# A nanobody against a Flavonifractor integrase-like protein

The target was a phage integrase SAM-like domain-containing protein from an unclassified Flavonifractor, possibly just one domain of it.

Target sequence: MTLKEYIVYWQEVYDKKQSRPTTYAAHGYLFKNHILPRLGEVLLEELTAEQVGDFLEERKHFGGHRPESPEYPGLGEHTMRHIHRLLQQCLDQAIRDGLIAENPARVFHYHR

Starting nanobody, numbered sequentially: EVQLVESGGGLVQAGGSLRLSCVASGITIAGKNFAWYRQPPGNERDWVATIFPRKLNYADSVKGRFTVSRDNAKNTLYLQMNSLEPEDTATYYCWDIGNDIWGQGTLVTVSS

Folding the sequences together gives this model.
């Protein structure tokens, strides 16, 4: 099962019922534009804390383009926190579903 | 092309039993992830149960009454429904999570 396949399941079974419609739509946007293009094809049980950390670092430095702010090509801190929290929340449920043993988005991987 | 066809729906008295079938074509069901959903008349789709390779998950409203299974030789998923209640009246769908494909549905009507 890929991360993409699990995200589709998680949104349909849990997120849709637990979130207000605007929150659910915001989650869909973050998955579609940030998480899925980078991590979606990774097998869920093979996703590592290192892969999550590398993804977040890439998004932080290269994830956005603002014509008015060309010196900041990455995503803002608020958006980065939302992506990280959303991934943590989704993968916590994957543990409860018995698909993985630990949450790679909650295991700290420090790079200098 | 992946297709799912549900069958086995019908009219049943409260307290009765039905077994629904979902026949898959264009995919082998072994080792794959599927769910059952239901849509009560005039309401949104509601999750019923999920079959993962190593785990079965059930909605609280059906635990102890419904059982999901698969027959790999027939490429078929089953939903055994026991102790049916009028609130179980719905169109029942099977869902191929990996391909995000839904069946056409089969109507179950439980009369008091």
């Amino acid at each position: 099962m890929t991360l993409k396949e699990y995200i589709v399941y998680w949104q349909e079974v849990y997120d849709k019922k637990q979130s207000r419609p605007t929150t659910y739509a915001a989650h869909g946007y973050l998955f579609k534009n940030h998480i899925l293009p980078r991590l979606g094809e990774v097998l869920l049980e093979e996703l590592t804390a290192e892969q999550v950390g590398d993804f977040l670092e890439e998004r932080k430095h290269f994830g956005g383009h603002r014509p008015e702010s060309p010196e900041y090509p990455g995503l803002g801190e608020h958006t980065m926190r939302h992506i990280h929290r959303l991934l943590q929340q989704c993968l916590d449920q994957a543990i409860r579903d018995g698909l993985i043993a630990e949450n790679p988005a909650r295991v700290f991987h420090y790079h200098r | 092309e992946v297709q799912l066809v549900e069958s086995g729906g019908g009219l049943v008295q409260a307290g009765g039993s039905l077994r629904l079938s979902c026949v898959a074509s264009g995919i082998t069901i072994a080792g794959k992830n599927f769910a059952w959903y239901r849509q009560p008349p005039g309401n949104e789709r509601d999750w019923v149960a999920t079959i993962f390779p190593r785990k079965l998950n059930y909605a609280d409203s059906v635990k102890g009454r419904f059982t999901v299974s698969r027959d790999n030789a027939k490429n078929t998923l089953y939903l055994q429904m026991n102790s049916l209640e009028p609130e179980d009246t719905a169109t029942y769908y099977c869902w191929d999570i990996g391909n995000d494909i839904w069946g056409q549905g089969t109507l179950v009507t439980v009369s008091s």

Every structure and every change in binding described here was predicted, and none was measured.

## The CDR3 edge and the side of CDR2

We began with G98L vs. the starting design, our first template: predicted weaker. The binder's G98, in CDR3, had only grazed E5 on a target helix. Leucine offered more surface, but the variant had no reliable pose to show what went amiss.

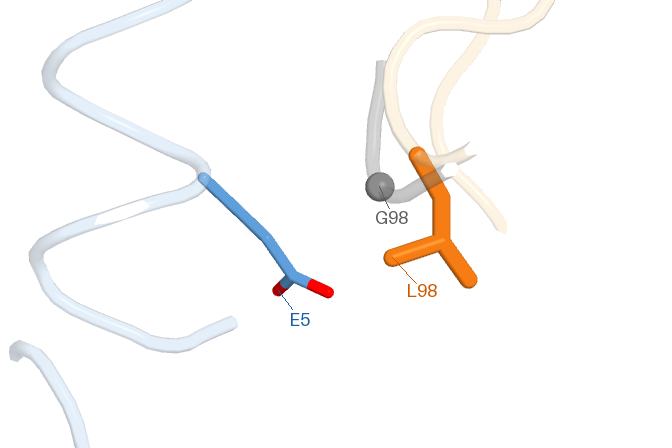
G98L beside target E5, with the old side chain in gray, the new one in orange and target residues in blue. The close-ups each come from a single predicted structure, whose polar contacts are dashed; the text counts only contacts that most of the models share.

With N57E, the modelled association with the target seemed to deteriorate. N57, in CDR2, had hydrogen-bonded to the target's D97. The placement of the variant was uncertain, but a glutamate next to that aspartate would plausibly be repelled.

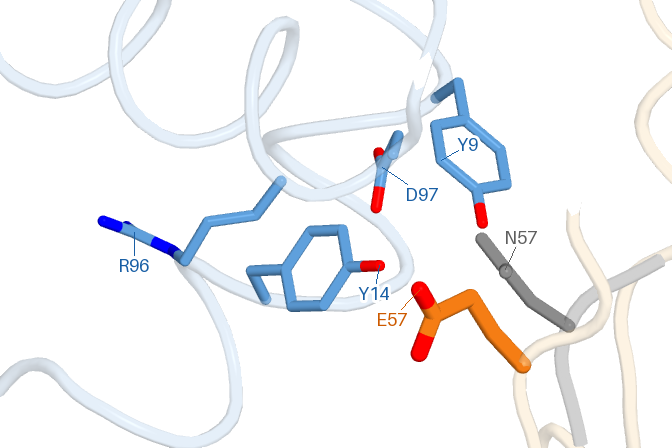
N57E with target Y9, Y14, R96 and D97.

In terms of predicted binding, G98R made the binder far inferior to the template. You might have expected arginine to pair with the target's E5, yet no dependable complex emerged, and the glycine's faint contact did not explain why.

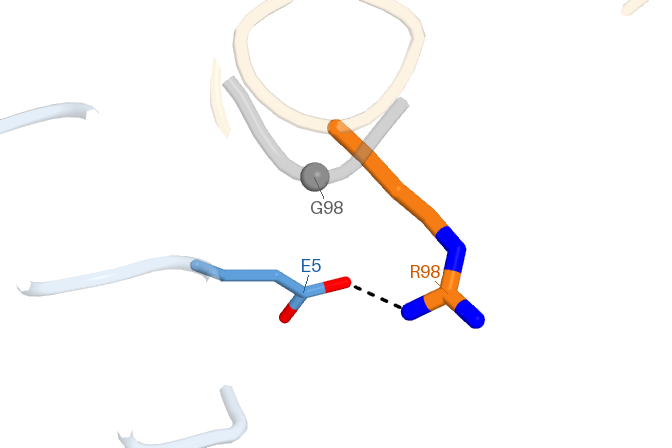
G98R near target E5.

## The patch around target Y9

Round four gave us F52L/G98D vs. the template: predicted much weaker. F52, in CDR2, had rested against the target's M1, Y9, D97 and L99. Leucine removed that broad ring, while aspartate brought negative charge near target E5. Either could have cost the variant its defined pose.

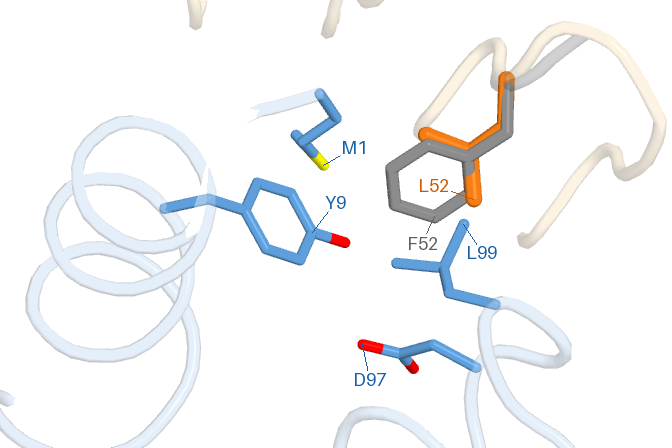
F52L laid onto the earlier pose, with target M1, Y9, D97 and L99.

With F52I/G98R, the computed association seemed to deteriorate sharply, and the pose was again unresolved. Isoleucine kept position 52 greasy but traded a flat ring for a branched chain. Since G98R had fared badly alone, we could not blame the isoleucine.

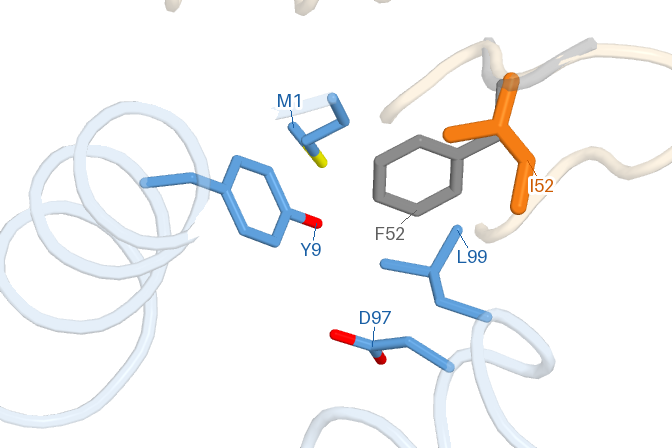
F52I laid onto the earlier pose, with target M1, Y9, D97 and L99.

As for predicted binding, I97K left the binder far inferior to the template. The binder's I97, in CDR3, had leaned on the ring of target Y9. No trustworthy pose remained, perhaps because a charged amine is costly to bury against an aromatic surface.

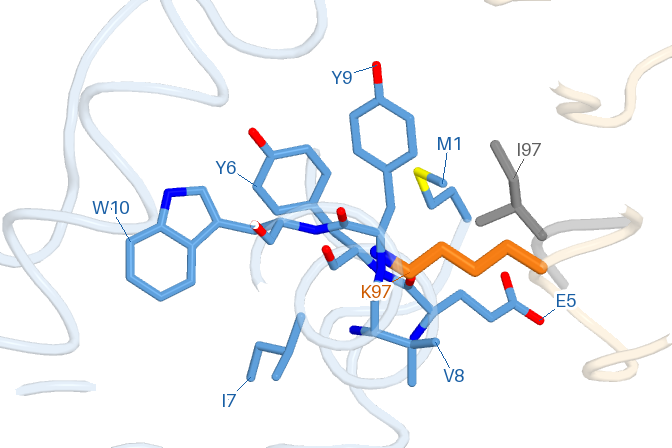
I97K laid onto the earlier pose, with target M1 and E5 through W10.

Next came N33W/W95I/D100M vs. the template: predicted much weaker. In CDR1, N33 had touched target M1. In CDR3, W95 had spanned target V8, Y9 and E12, while D100 had no lasting contact. Losing the wide tryptophan ring was a plausible cause, but with combined mutations and an uncertain pose, that stayed a guess.

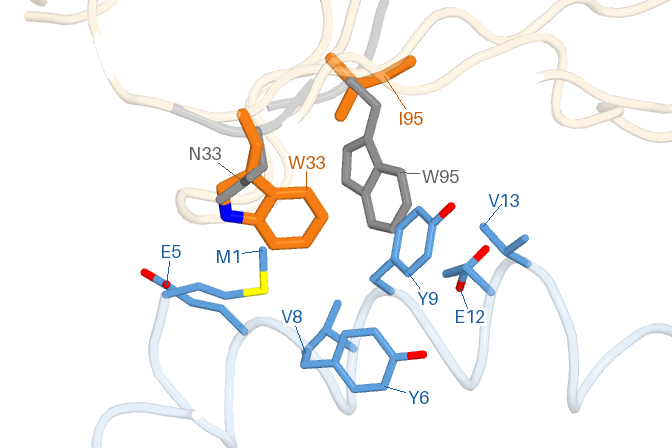
N33W and W95I with target M1, E5, Y6, V8, Y9, E12 and V13.

With F52Y/I97V, the modelled association seemed to fall off steeply. These were modest changes, a hydroxyl added and a methyl removed, but both binder residues had lain against target Y9. The variant could not be placed reliably, suggesting a close fit at one or both positions.

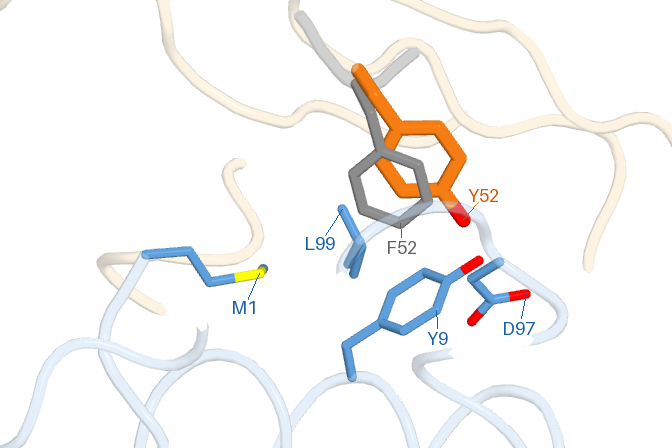
F52Y laid onto the earlier pose, with target M1, Y9, D97 and L99.

## CDR2 and the contacts at target E5

In predicted binding, K55R/G98L made the binder superior to the template. K55, in CDR2, had hydrogen-bonded to the backbone of target R96 and touched target D97; arginine lay against the target's G98 instead. The binder's new L98 nestled against target E5 and hydrogen-bonded to it through the backbone. Binder N33 also gained a hydrogen bond to E5, while F52 lost touch with target D97.

Remember that G98L alone had been unfavorable. Its effect might have depended on the arginine, or the arginine might have outweighed it; K55R was never tried alone. We carried both forward as the new template.

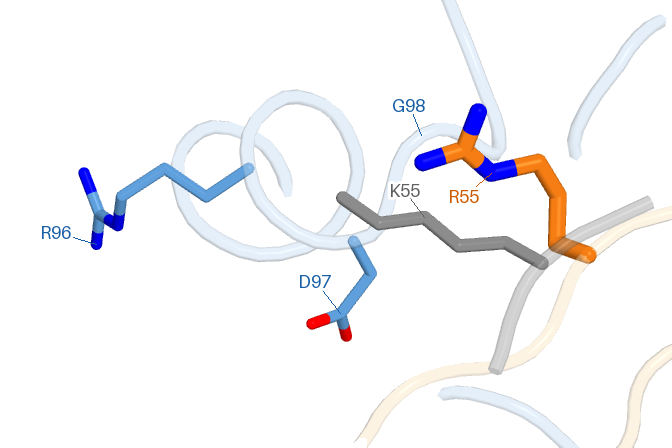
K55R with target R96, D97 and G98.

Round ten was T50N/R54N/L98H vs. this template: predicted much weaker. T50, in CDR2, had both touched and hydrogen-bonded to target Y9, whereas nearby R54 had only brushed target E45. Asparagine at 50 and histidine at 98 might have disturbed the fit at Y9 and E5, but no firm pose let us check.

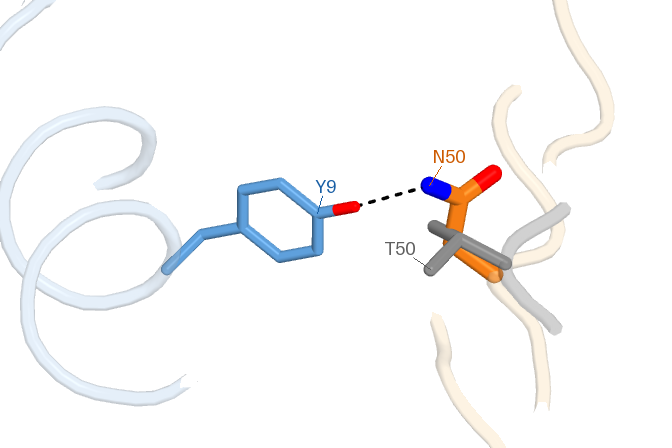
T50N beside target Y9.

With N33D/N57K/W95R, the computed association seemed to worsen greatly, leaving no credible pose. Aspartate put an acid where N33 had bonded to the target's acidic E5. Lysine replaced the asparagine that by then bonded to the backbone of target D97, and arginine removed the ring covering target V8, Y9 and E12. Any of these might have hurt.

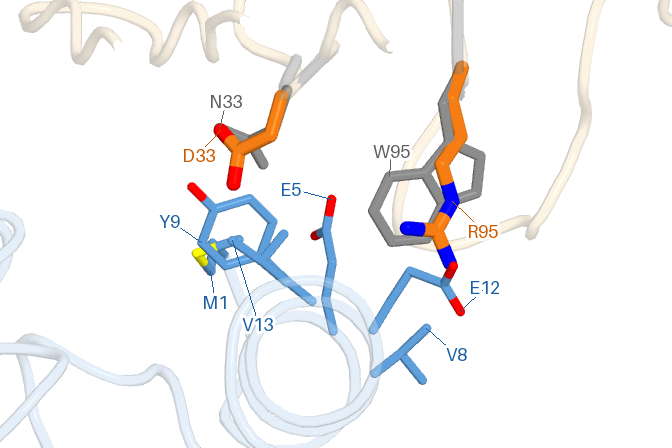
N33D and W95R laid onto the earlier pose, with target M1, E5, V8, Y9, E12 and V13.

## Binder position 52 and its neighbors

For predicted binding, F52R made the binder far inferior to the template. Here we had position 52 in isolation. Phenylalanine had sat among the target's M1, Y9 and L99, and with arginine the pose became undefined. We inferred that this largely nonpolar patch suited an oily ring better than a charge.

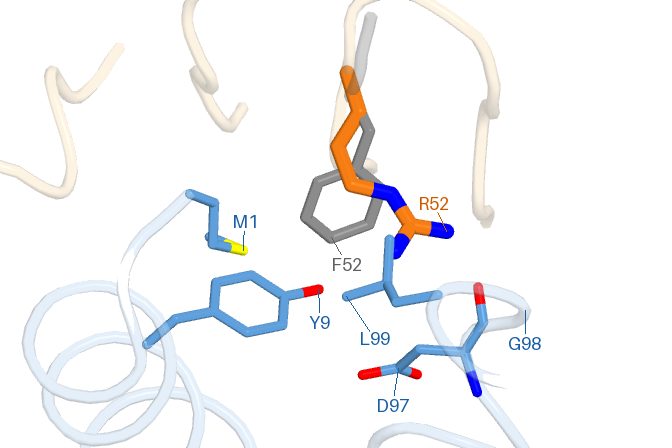
F52R laid onto the earlier pose, with target M1, Y9, D97, G98 and L99.

Then came F52M/L98E vs. the template: predicted much weaker. Methionine offered a flexible chain to the patch the rigid ring had covered, and glutamate put like charge where leucine had met target E5. With no settled pose, we could not apportion the loss.

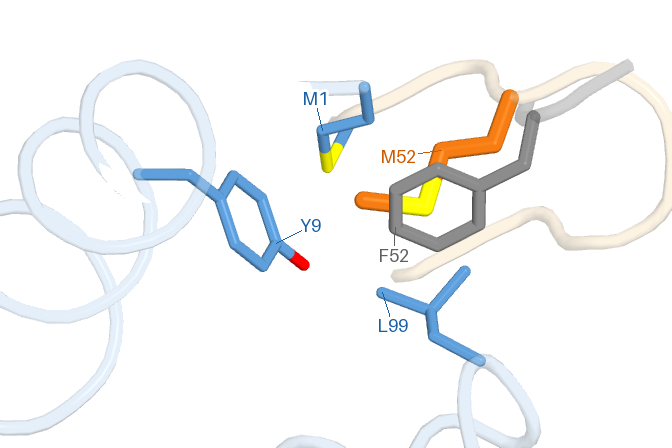
F52M with target M1, Y9 and L99.

With T50K/F52Y, the modelled association seemed to deteriorate badly. Both original binder residues had contacted target Y9. A long, charged lysine could hardly copy threonine's compact hydrogen bond, and tyrosine added a polar tip. The pose was unreliable, so neither could be singled out.

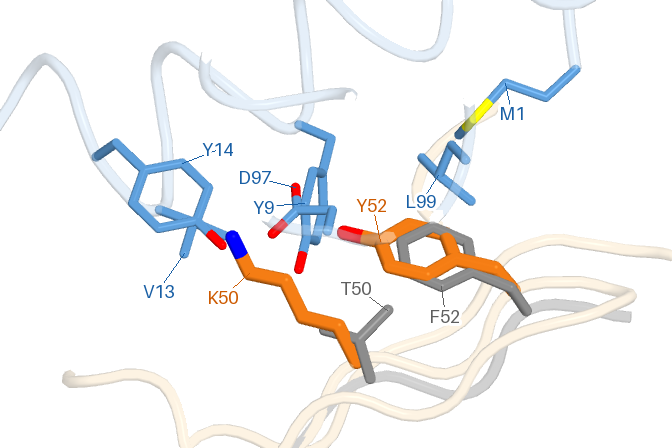
F52Y and T50K laid onto the earlier pose, with target M1, Y9, V13, Y14, D97 and L99.

## Around target D97 and the outer loops

In terms of predicted binding, N57L made the binder superior to the template, and it was carried forward. The hydrogen bond to the backbone of target D97 gave way to leucine resting against that residue. Perhaps nonpolar contact was worth more here than a bond that water could also supply. Unlike the earlier glutamate, leucine brought no opposing force from like charge.

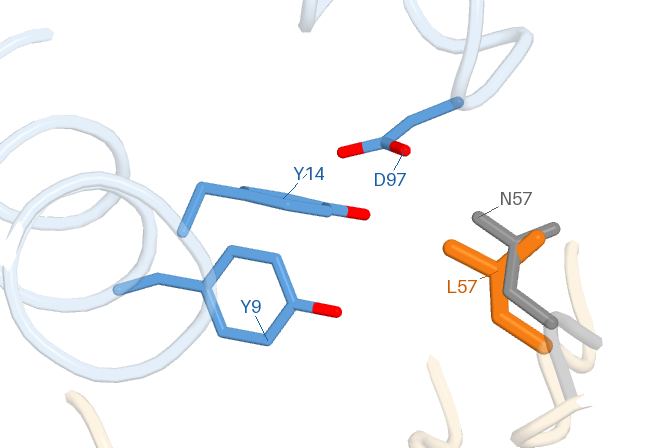
N57L with target Y9, Y14 and D97.

Round sixteen was R55T/L57K/L98G vs. the updated template: predicted much weaker. K57 kept contact with target D97, formed a salt bridge to it and hydrogen-bonded to the backbone of target R96. Position 55 made only glancing contacts before and after. But glycine at binder 98 scarcely reached target E5, and N33 lost its hydrogen bond there. An attractive salt bridge apparently could not pay for everything given up.

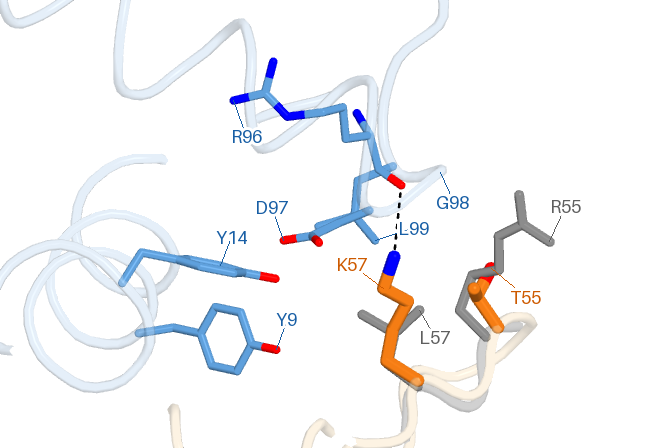
L57K and R55T with target Y9, Y14, R96, D97, G98 and L99.

With T28N/P53S/D100N, the computed association seemed to improve, and we kept all three. These binder positions, in CDR1, CDR2 and CDR3 respectively, had no persistent target contact before or after, although R55 gained contact with target L99. Removing a proline might have relaxed CDR2, and removing an acid might have eased the approach to an acidic surface. The contacts did not settle which mutation mattered.

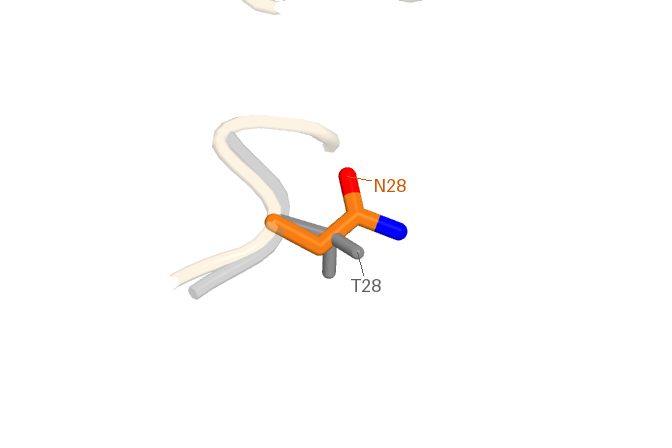
T28N, with no target residue close enough to be drawn.

## The whole interface

The best design carried T28N/P53S/K55R/N57L/G98L/D100N. It had a confidently modelled interface and was predicted to bind far better than the start.

Final sequence: EVQLVESGGGLVQAGGSLRLSCVASGINIAGKNFAWYRQPPGNERDWVATIFSRRLLYADSVKGRFTVSRDNAKNTLYLQMNSLEPEDTATYYCWDILNNIWGQGTLVTVSS

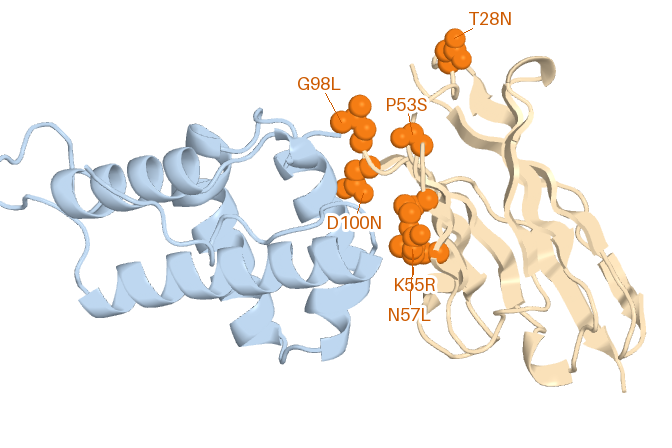
The final complex, with the target in pale blue, the binder in pale orange and the side chains that differ from the start as orange spheres.

So what did this target want? The predictions favored a close, mostly nonpolar fit around its Y9: binder F52 reaching also to M1 and L99, W95 spanning V8 to E12, I97 alongside, and a small T50 supplying a hydrogen bond. Every variant that altered these positions fared much worse, though only F52R and I97K were tried alone.

At the edges, they favored neutral N33 and L98 against target E5, with that leucine succeeding only alongside R55. They also favored L57 against target D97, and R55 bonding to the D97 backbone while lying along target G98 and L99. The binder's framework, never varied, contributed too: Y37 and W47 met target V13, Y37 and W102 met E12, and D46 formed a salt bridge with K17.

The predictions argued against putting charge into the Y9 patch, placing acids beside target E5 or D97, and assuming that a positive side chain near either acid would be enough.